# Side-chain swaps in a nanobody against an Anastrepha odorant-binding protein

A surface that mixes greasy side chains with charged ones poses two chemical problems at once. A binder has to cover the nonpolar patches closely, yet any acid or amine it pulls out of water needs a new partner. This nanobody faced such a site, a largely helical surface on general odorant-binding protein 56h-like from Anastrepha.

Target sequence: MRLLQRHHVINSAELVLLLAKSAIIDAATLEMLNNCREENNVSEKELGQYMANKLDAADSTHNFKCFVKCTIEKFGFYKNNMLDEVLATKFIMDNAKDKQSNVESVKDVIKKCNQMKGADACDTASQIVSCFVKAELKVFQ

Starting nanobody: QVQLQESGGGLVQPGGSLRLSCAASGTSGYFPLMGWYRQAPGKERELVASIFGGGTTYYAESVEGRFTISRDNVKNTLYLQMNSLKPEDTAMYYCRDVFRDSWGQGTQVTVSS

Predicted complex (target, then binder):
Amino acid sequence: MRLLQRHHVINSAELVLLLAKSAIIDAATLEMLNNCREENNVSEKELGQYMANKLDAADSTHNFKCFVKCTIEKFGFYKNNMLDEVLATKFIMDNAKDKQSNVESVKDVIKKCNQMKGADACDTASQIVSCFVKAELKVFQ
Amino acid sequence: QVQLQESGGGLVQPGGSLRLSCAASGTSGYFPLMGWYRQAPGKERELVASIFGGGTTYYAESVEGRFTISRDNVKNTLYLQMNSLKPEDTAMYYCRDVFRDSWGQGTQVTVSS
């Protein structure tokens, strides 16, 4: 989570990889990521290119948007086509760099981002994640 | 400061069953990935089973079909139901909060006739 520092704009692909790195990559995490890639026709090379180019999932292919949705659903942050406000807030507050981060501010960002709508469920997920990632950087400055 | 406490280990005969529990305290936070690991004498610690926050599970090949991982998100408790135990399952079993890389102190499981 400290990787969200230093004025770096975190894209959706980096968020997925940071979550996997925070979990210390193991067989379970690798299998989950591979299953989400295969279900959504995302190659390892394609994923690497999104990470290297720091692409926002909102500006990516449909397949990649579905991959991102798959991964955040597996971790439990995203269900019923929205971020789970209770669970996501708890996780952010437990990992906040600033112990005095405002819970109400985090909840307000999640509520705002959950209003995003895309062309389909995968696009909606990518829009919500993109919104949250960009807003979170501002909140934790 | 997450604190993890395992319980439920013990001595059991081959073919028997045990249910391990892991209570998490010290935070009201969320656990996106929890796991059970084990370490037999002279061997490296190995992943036995994991459960993601969304409910998906993973099992090592050696325990699939015999062990069942589950969690109670309200109580922040992780479980491992171990059936059809074999002497090869003898090990110290550890609960892990994977995202925080936090471990319990372990509970001994011994399968012996």

All structures and outcomes here came from model predictions, and none was measured in an experiment.

The site offered the aromatic rings of target F75, F77 and F91 and the small side chains of target A23, A27 and A28, among charged target residues such as D26, E31, K74, K90 and D94. Every swap was made in the nanobody, and each mutant was compared with the current lead, initially the starting design.

## F52V and F99Y

I'd call F52V in CDR2 with F99Y in CDR3 a heavy loser for predicted binding. Binder F52 had rested against target A28, M32 and F75, and binder F99 against target L19, A23, F75 and F91. The mutant could not be placed reliably on the target. Removing one ring and adding a hydroxyl to the other may have spoiled the nonpolar fit, though their effects could not be separated.

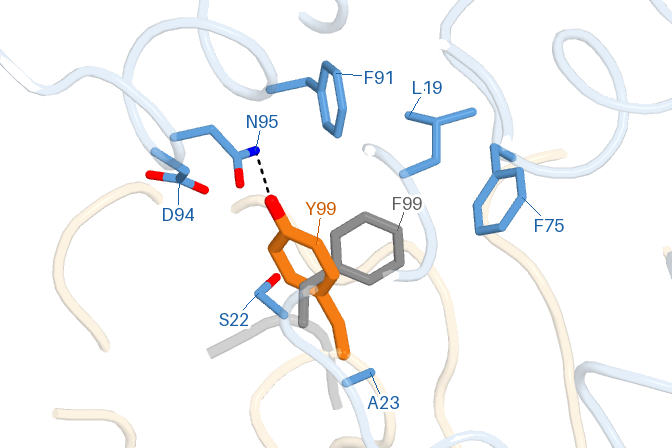
F99Y is shown near target L19, A23, F75 and F91, with the old side chain gray, the new one orange and target residues blue. The close-ups each come from a single predicted structure, whose polar contacts are dashed; only those that persist from model to model count as bonds in the text.

## Y58G

Incorporating Y58G in CDR2 was predicted to reduce affinity sharply. The tyrosine had lain across target A27, A28 and E31, and without it no dependable binding arrangement emerged. Glycine has no side chain to cover those alanines and also makes the backbone more flexible, either of which could have contributed.

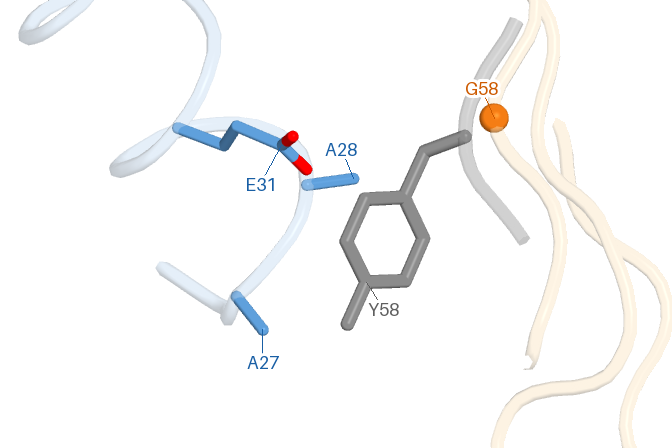
Y58G is shown with target A27, A28 and E31.

## S28D and V98I

For the mutant pairing S28D in CDR1 with V98I in CDR3, the computed verdict was strongly detrimental. Binder S28 had grazed target K90 and D94, while binder V98 had sat against target A23. The new contacts were uncertain, but target D94 may have repelled the aspartate, or isoleucine may have needed more room than was available.

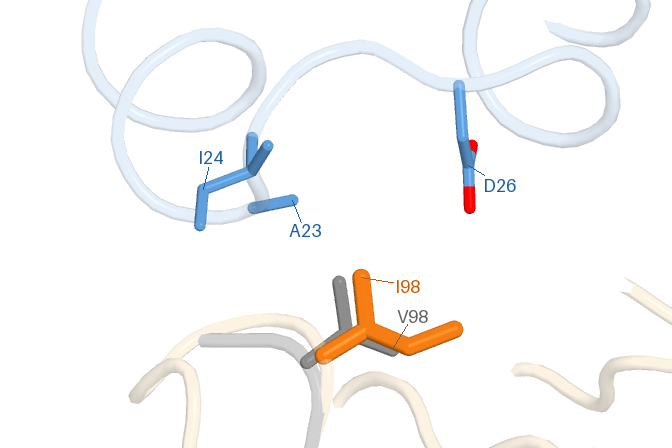
V98I is laid onto the earlier design's pose beside target A23, I24 and D26.

## P32I and G54N

Engineered into the current lead, P32I in CDR1 and G54N in CDR2 loosened predicted binding. Binder P32 had nestled among target F75, F77 and F91, and binder G54 had made a backbone-to-backbone hydrogen bond with target K74. The mutant's position was unresolved. Proline restricts a backbone and glycine permits unusual turns, so either swap could have reshaped a contacting loop.

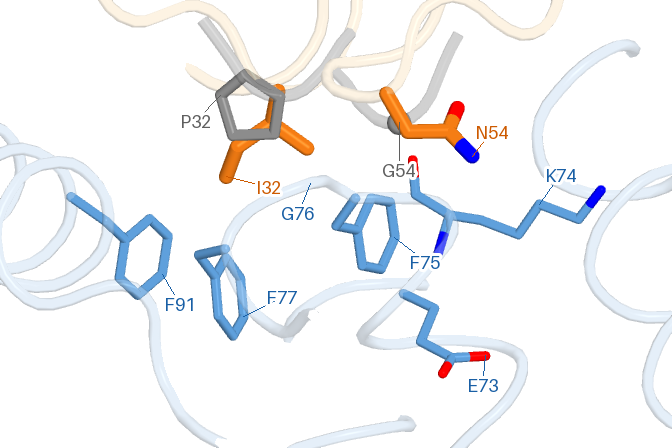
P32I and G54N are shown with target K74, F75, F77 and F91.

## G29S and P32Y

I'd call the CDR1 pair G29S and P32Y a loser by a wide margin for modelled binding. Binder G29 had only brushed target D94, whereas binder P32 had met the target's phenylalanine cluster. No trustworthy complex emerged. Tyrosine suits aromatic neighbours in principle, but it may have been too large here, and the serine could also have disturbed the loop.

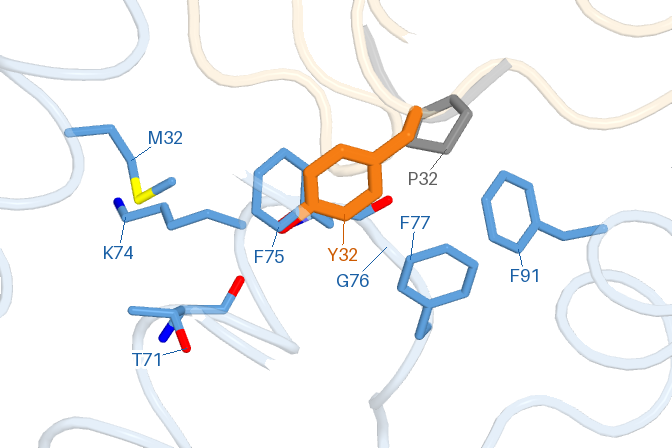
P32Y is overlaid on the earlier design's pose near target F75, F77 and F91.

## P32R and G54Q

Incorporating P32R and G54Q was expected to cut affinity severely. The proline's packing and the glycine's backbone bond were again at stake, and the mutant had no well-defined placement. A charged arginine would plausibly suit the target's phenylalanines poorly. However, binder P32 had not been changed alone, so its share of the loss stayed uncertain.

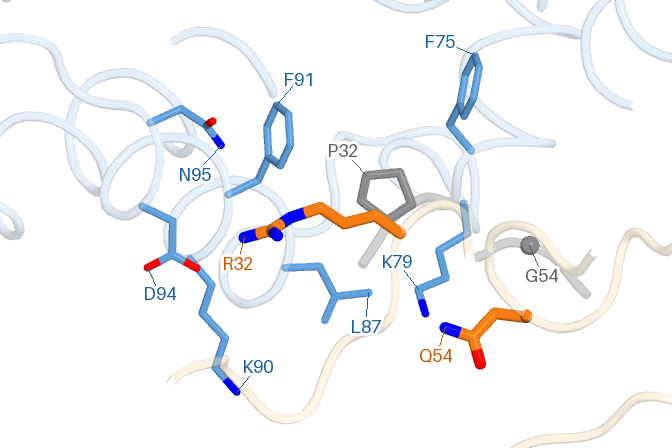
P32R and G54Q are laid onto the earlier design's pose with target F75, L87, F91 and D94.

## L33D and F99Y

The predicted verdict on L33D in CDR1 with F99Y was highly detrimental. Binder L33 had made glancing contact with target T29, and binder F99 had occupied nonpolar surroundings. The mutant's geometry was too doubtful to read. Another large loss involving F99Y cast suspicion on its hydroxyl, although the new acid at binder position 33 could also have been responsible.

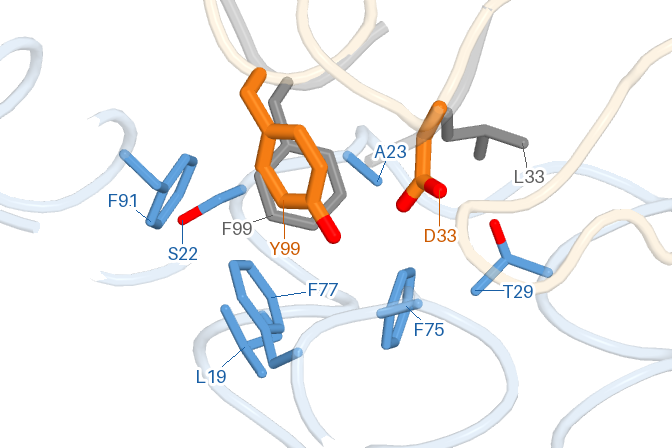
F99Y and L33D are superimposed on the earlier design's pose near target A23, T29, F75 and F91.

## S50M

Built into the current lead, S50M in CDR2 weakened modelled binding. The small serine had just reached target D26 and A28. Methionine might have crowded that space, but without a credible structure for the mutant this remained a guess. The starting design was still the current lead.

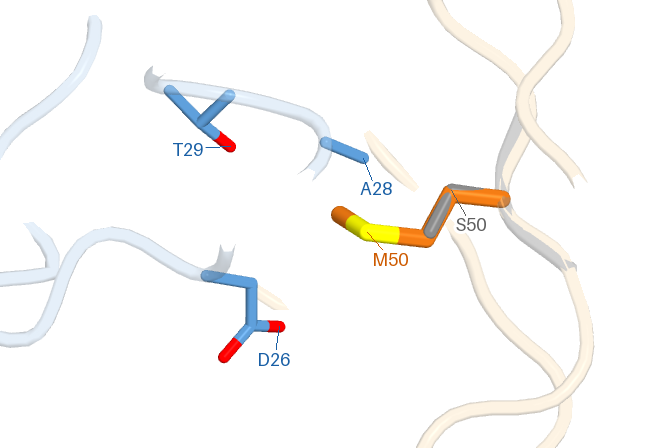
S50M is shown with target D26, A28 and T29.

## T56S and V98T

I'd call T56S in CDR2 with V98T in CDR3 a winner for predicted binding. Binder position 56 gave up its hydrogen bond to target K74 for a faint contact, and position 98 went from packing against target A23 to skimming target A23 and D26. Elsewhere, binder S28 gained a backbone hydrogen bond to target D94 and binder Y30 met target F91, while binder F99 lost its packing with target F75.

The local contacts did not explain the gain, which may have reflected a small resettling of the interface. Both swaps were carried forward.

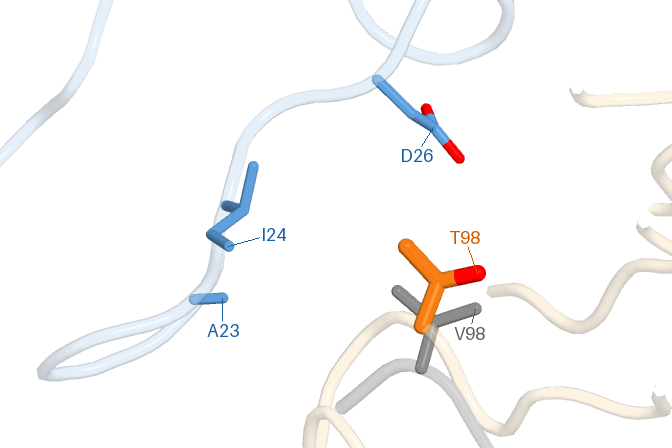
V98T is shown with target A23, I24 and D26.

## R96K and R100E

Incorporating R96K and R100E in CDR3 was predicted to lower affinity greatly. Binder position 96 remained marginal, still skimming target I24. Binder R100 had formed a salt bridge with target D94; the glutamate bridged to target K90 instead but lay close to the negative charge of D94. Binder S28 also lost its hold on target K90 and D94, although binder F99 regained target F75. Repulsion and lost hydrogen bonds probably outweighed the new bridge.

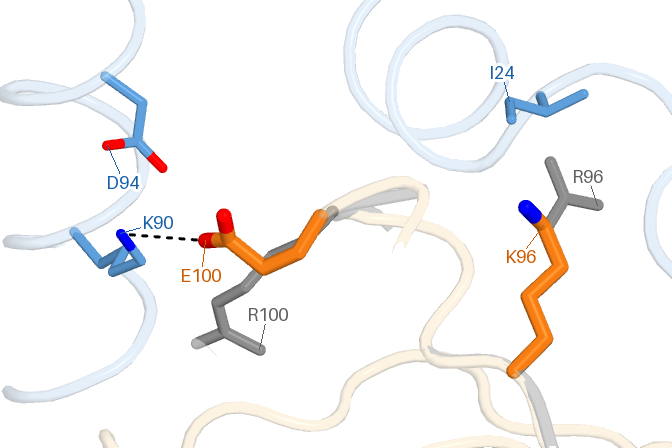
R100E and R96K appear with target I24, K90 and D94, with the old binder laid onto the new pose.

## S56D

For the S56D mutant, the computed verdict was beneficial. Where the CDR2 serine had hardly reached target K74, aspartate packed against the lysine and formed a salt bridge. Binder R96 and D101 also gained packing with target I24. This lone swap suggested that a complementary charge served the lysine better than a short hydroxyl did, and it joined the current lead.

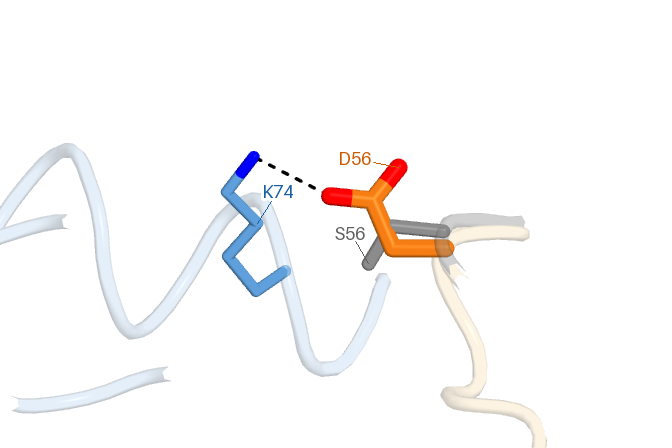
S56D is shown with target K74.

## Y30V and L33Q

Engineered into the current lead, the CDR1 swaps Y30V and L33Q tightened predicted binding. Valine lost the tyrosine's hydrogen bond to the backbone of target F75 but kept its packing with target L87, K90 and F91. Glutamine hydrogen-bonded to target D26 and T29, which leucine had merely brushed. Binder P32 gained packing with target F77 and F91, while binder R96 and F99 lost theirs with target I24 and S22, respectively.

A neutral amide can both donate and accept hydrogen bonds, which plausibly suited this polar patch. Neither swap could be credited alone, and both were kept.

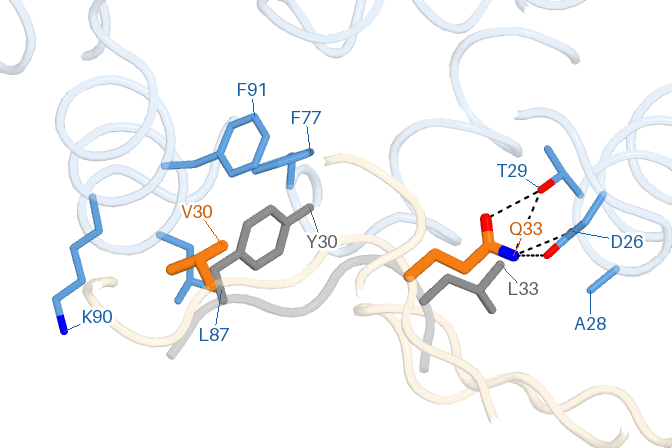
Y30V and L33Q are shown with target D26, T29, L87, K90 and F91.

## Y58R

I'd call Y58R a major loser for modelled binding. Arginine made a salt bridge with target E31 and still touched target A28, but lost the ring's packing with target A27 and E31. Packing also lapsed between binder P32 and target F91, and between binder D56 and target K74. An ion pair apparently could not replace a broad, flat contact.

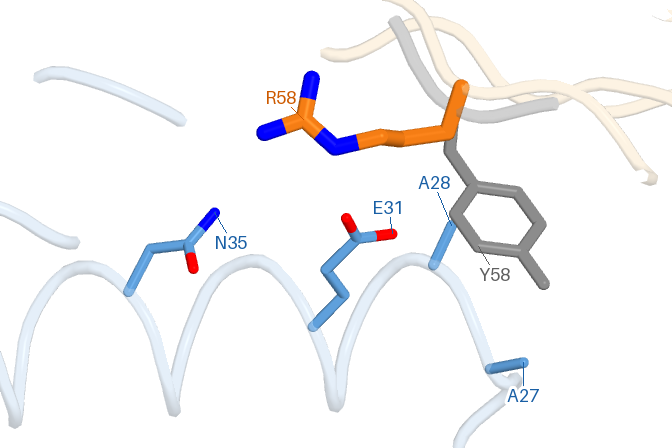
Y58R is shown with target A27, A28, E31 and N35.

## V30F

Incorporating V30F was expected to leave affinity about the same. Phenylalanine kept the CDR1 valine's contacts with target L87 and F91 and added target G76 and F77, but gave up target K90. The position seemed to accept nonpolar side chains of quite different sizes. The current lead retained valine.

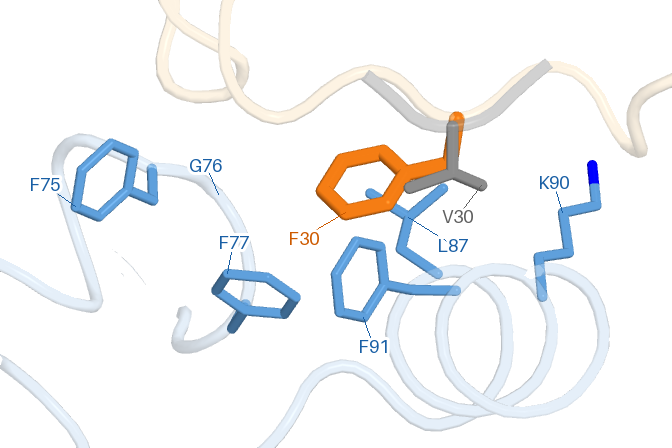
V30F is shown with target G76, F77, L87, K90 and F91.

## G53Y

The modelled verdict on G53Y in CDR2 was detrimental. Glycine had lightly touched target K74, F75 and G76, whereas tyrosine pressed against target G76 and L87. The added packing did not account for the loss. Perhaps a side chain here strained the glycine-rich turn.

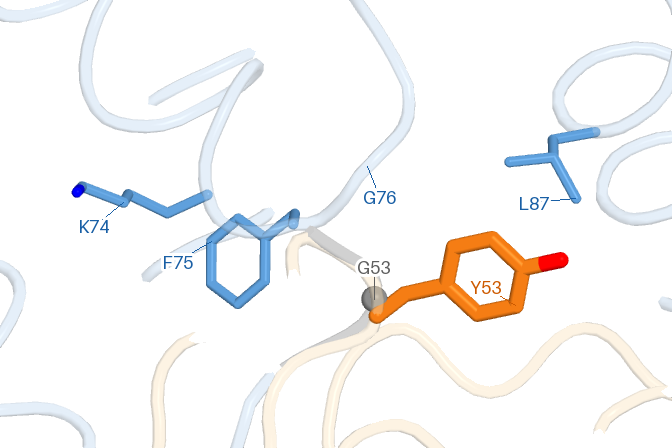
G53Y is shown with target K74, F75, G76 and L87.

## G53K and Y58R

Introduced together into the current lead, G53K and Y58R greatly loosened predicted binding. They replaced the glycine near target K74 and the ring over target A27 and A28, and no reliable complex resulted. Y58R had been very costly alone but had kept a defined pose, so the lysine may have added strain or repulsion from target K74.

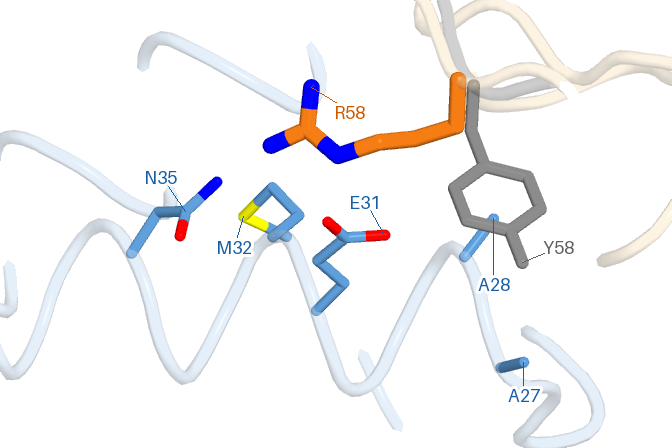
Y58R is shown with target A27, A28, E31, M32 and N35.

## Y58F

I'd call Y58F neutral for predicted binding. Phenylalanine covered target A27, A28 and E31 just as tyrosine had. Set beside the glycine and arginine mutants, this implied that the ring mattered and its hydroxyl was dispensable. Tyrosine stayed in the current lead.

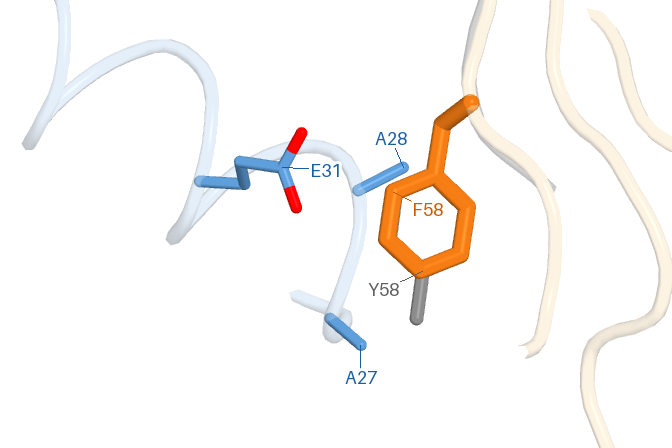
Y58F is shown with target A27, A28 and E31.

## T27R and Y58S

Incorporating T27R in CDR1 with Y58S was predicted to reduce affinity steeply. Arginine turned a slight contact with target D94 into packing and a salt bridge, although binder S28 lost a hydrogen bond to that same residue. The new serine hydrogen-bonded to target E31 but supplied none of the ring's packing. The missing ring was the likelier cause, given the other mutants at binder position 58, but T27R was not tried alone.

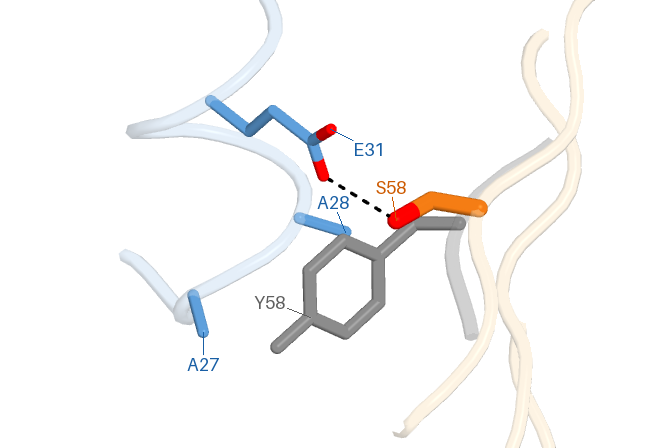
Y58S is shown with target A27, A28 and E31.

## The resulting design: Y30V, L33Q, T56D and V98T

The best design carried these four swaps, with position 56 reaching aspartate by way of serine. Its predicted binding was far better than that of the starting nanobody, and its interface was modelled with confidence.

Final nanobody: QVQLQESGGGLVQPGGSLRLSCAASGTSGVFPQMGWYRQAPGKERELVASIFGGGDTYYAESVEGRFTISRDNVKNTLYLQMNSLKPEDTAMYYCRDTFRDSWGQGTQVTVSS

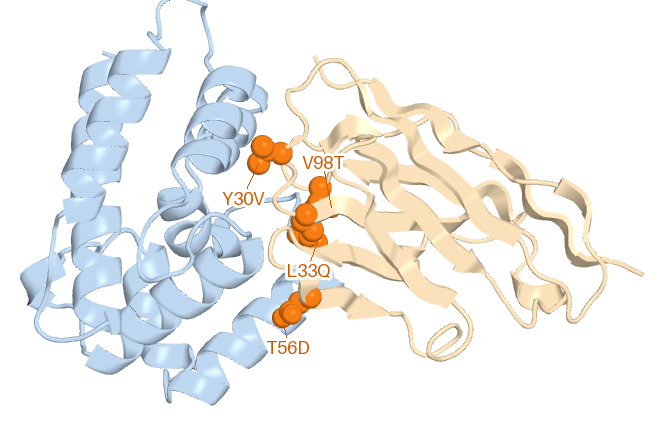
The whole final complex is shown with the target pale blue, the binder pale orange and the side chains that differ from the start as orange spheres.

## What this target wanted from a binder

The predictions favored close nonpolar coverage of target F75, F77 and F91, shared among binder P32, F52 and F99, although those three were only changed alongside other swaps. Binder position 30 could extend that coverage with valine or phenylalanine. The clearest preference was for an aromatic ring, tyrosine or phenylalanine, at binder position 58 over target A27, A28 and E31.

Around this packing, they favored matched polar partners: an acid at binder position 56 for target K74, arginine at 100 and serine at 28 for target D94, and glutamine at 33 for target D26 and T29. The binder's framework took part too, with Y37 hydrogen-bonding to target D26 and L47 lying against target D26, A27 and A28.

The predictions argued against added bulk at binder positions 50 and 53 and, less directly, against replacing binder G54 or putting an acid near target D94. They also disfavored trading the ring at binder position 58 for a polar side chain, even one that made a new salt bridge or hydrogen bond.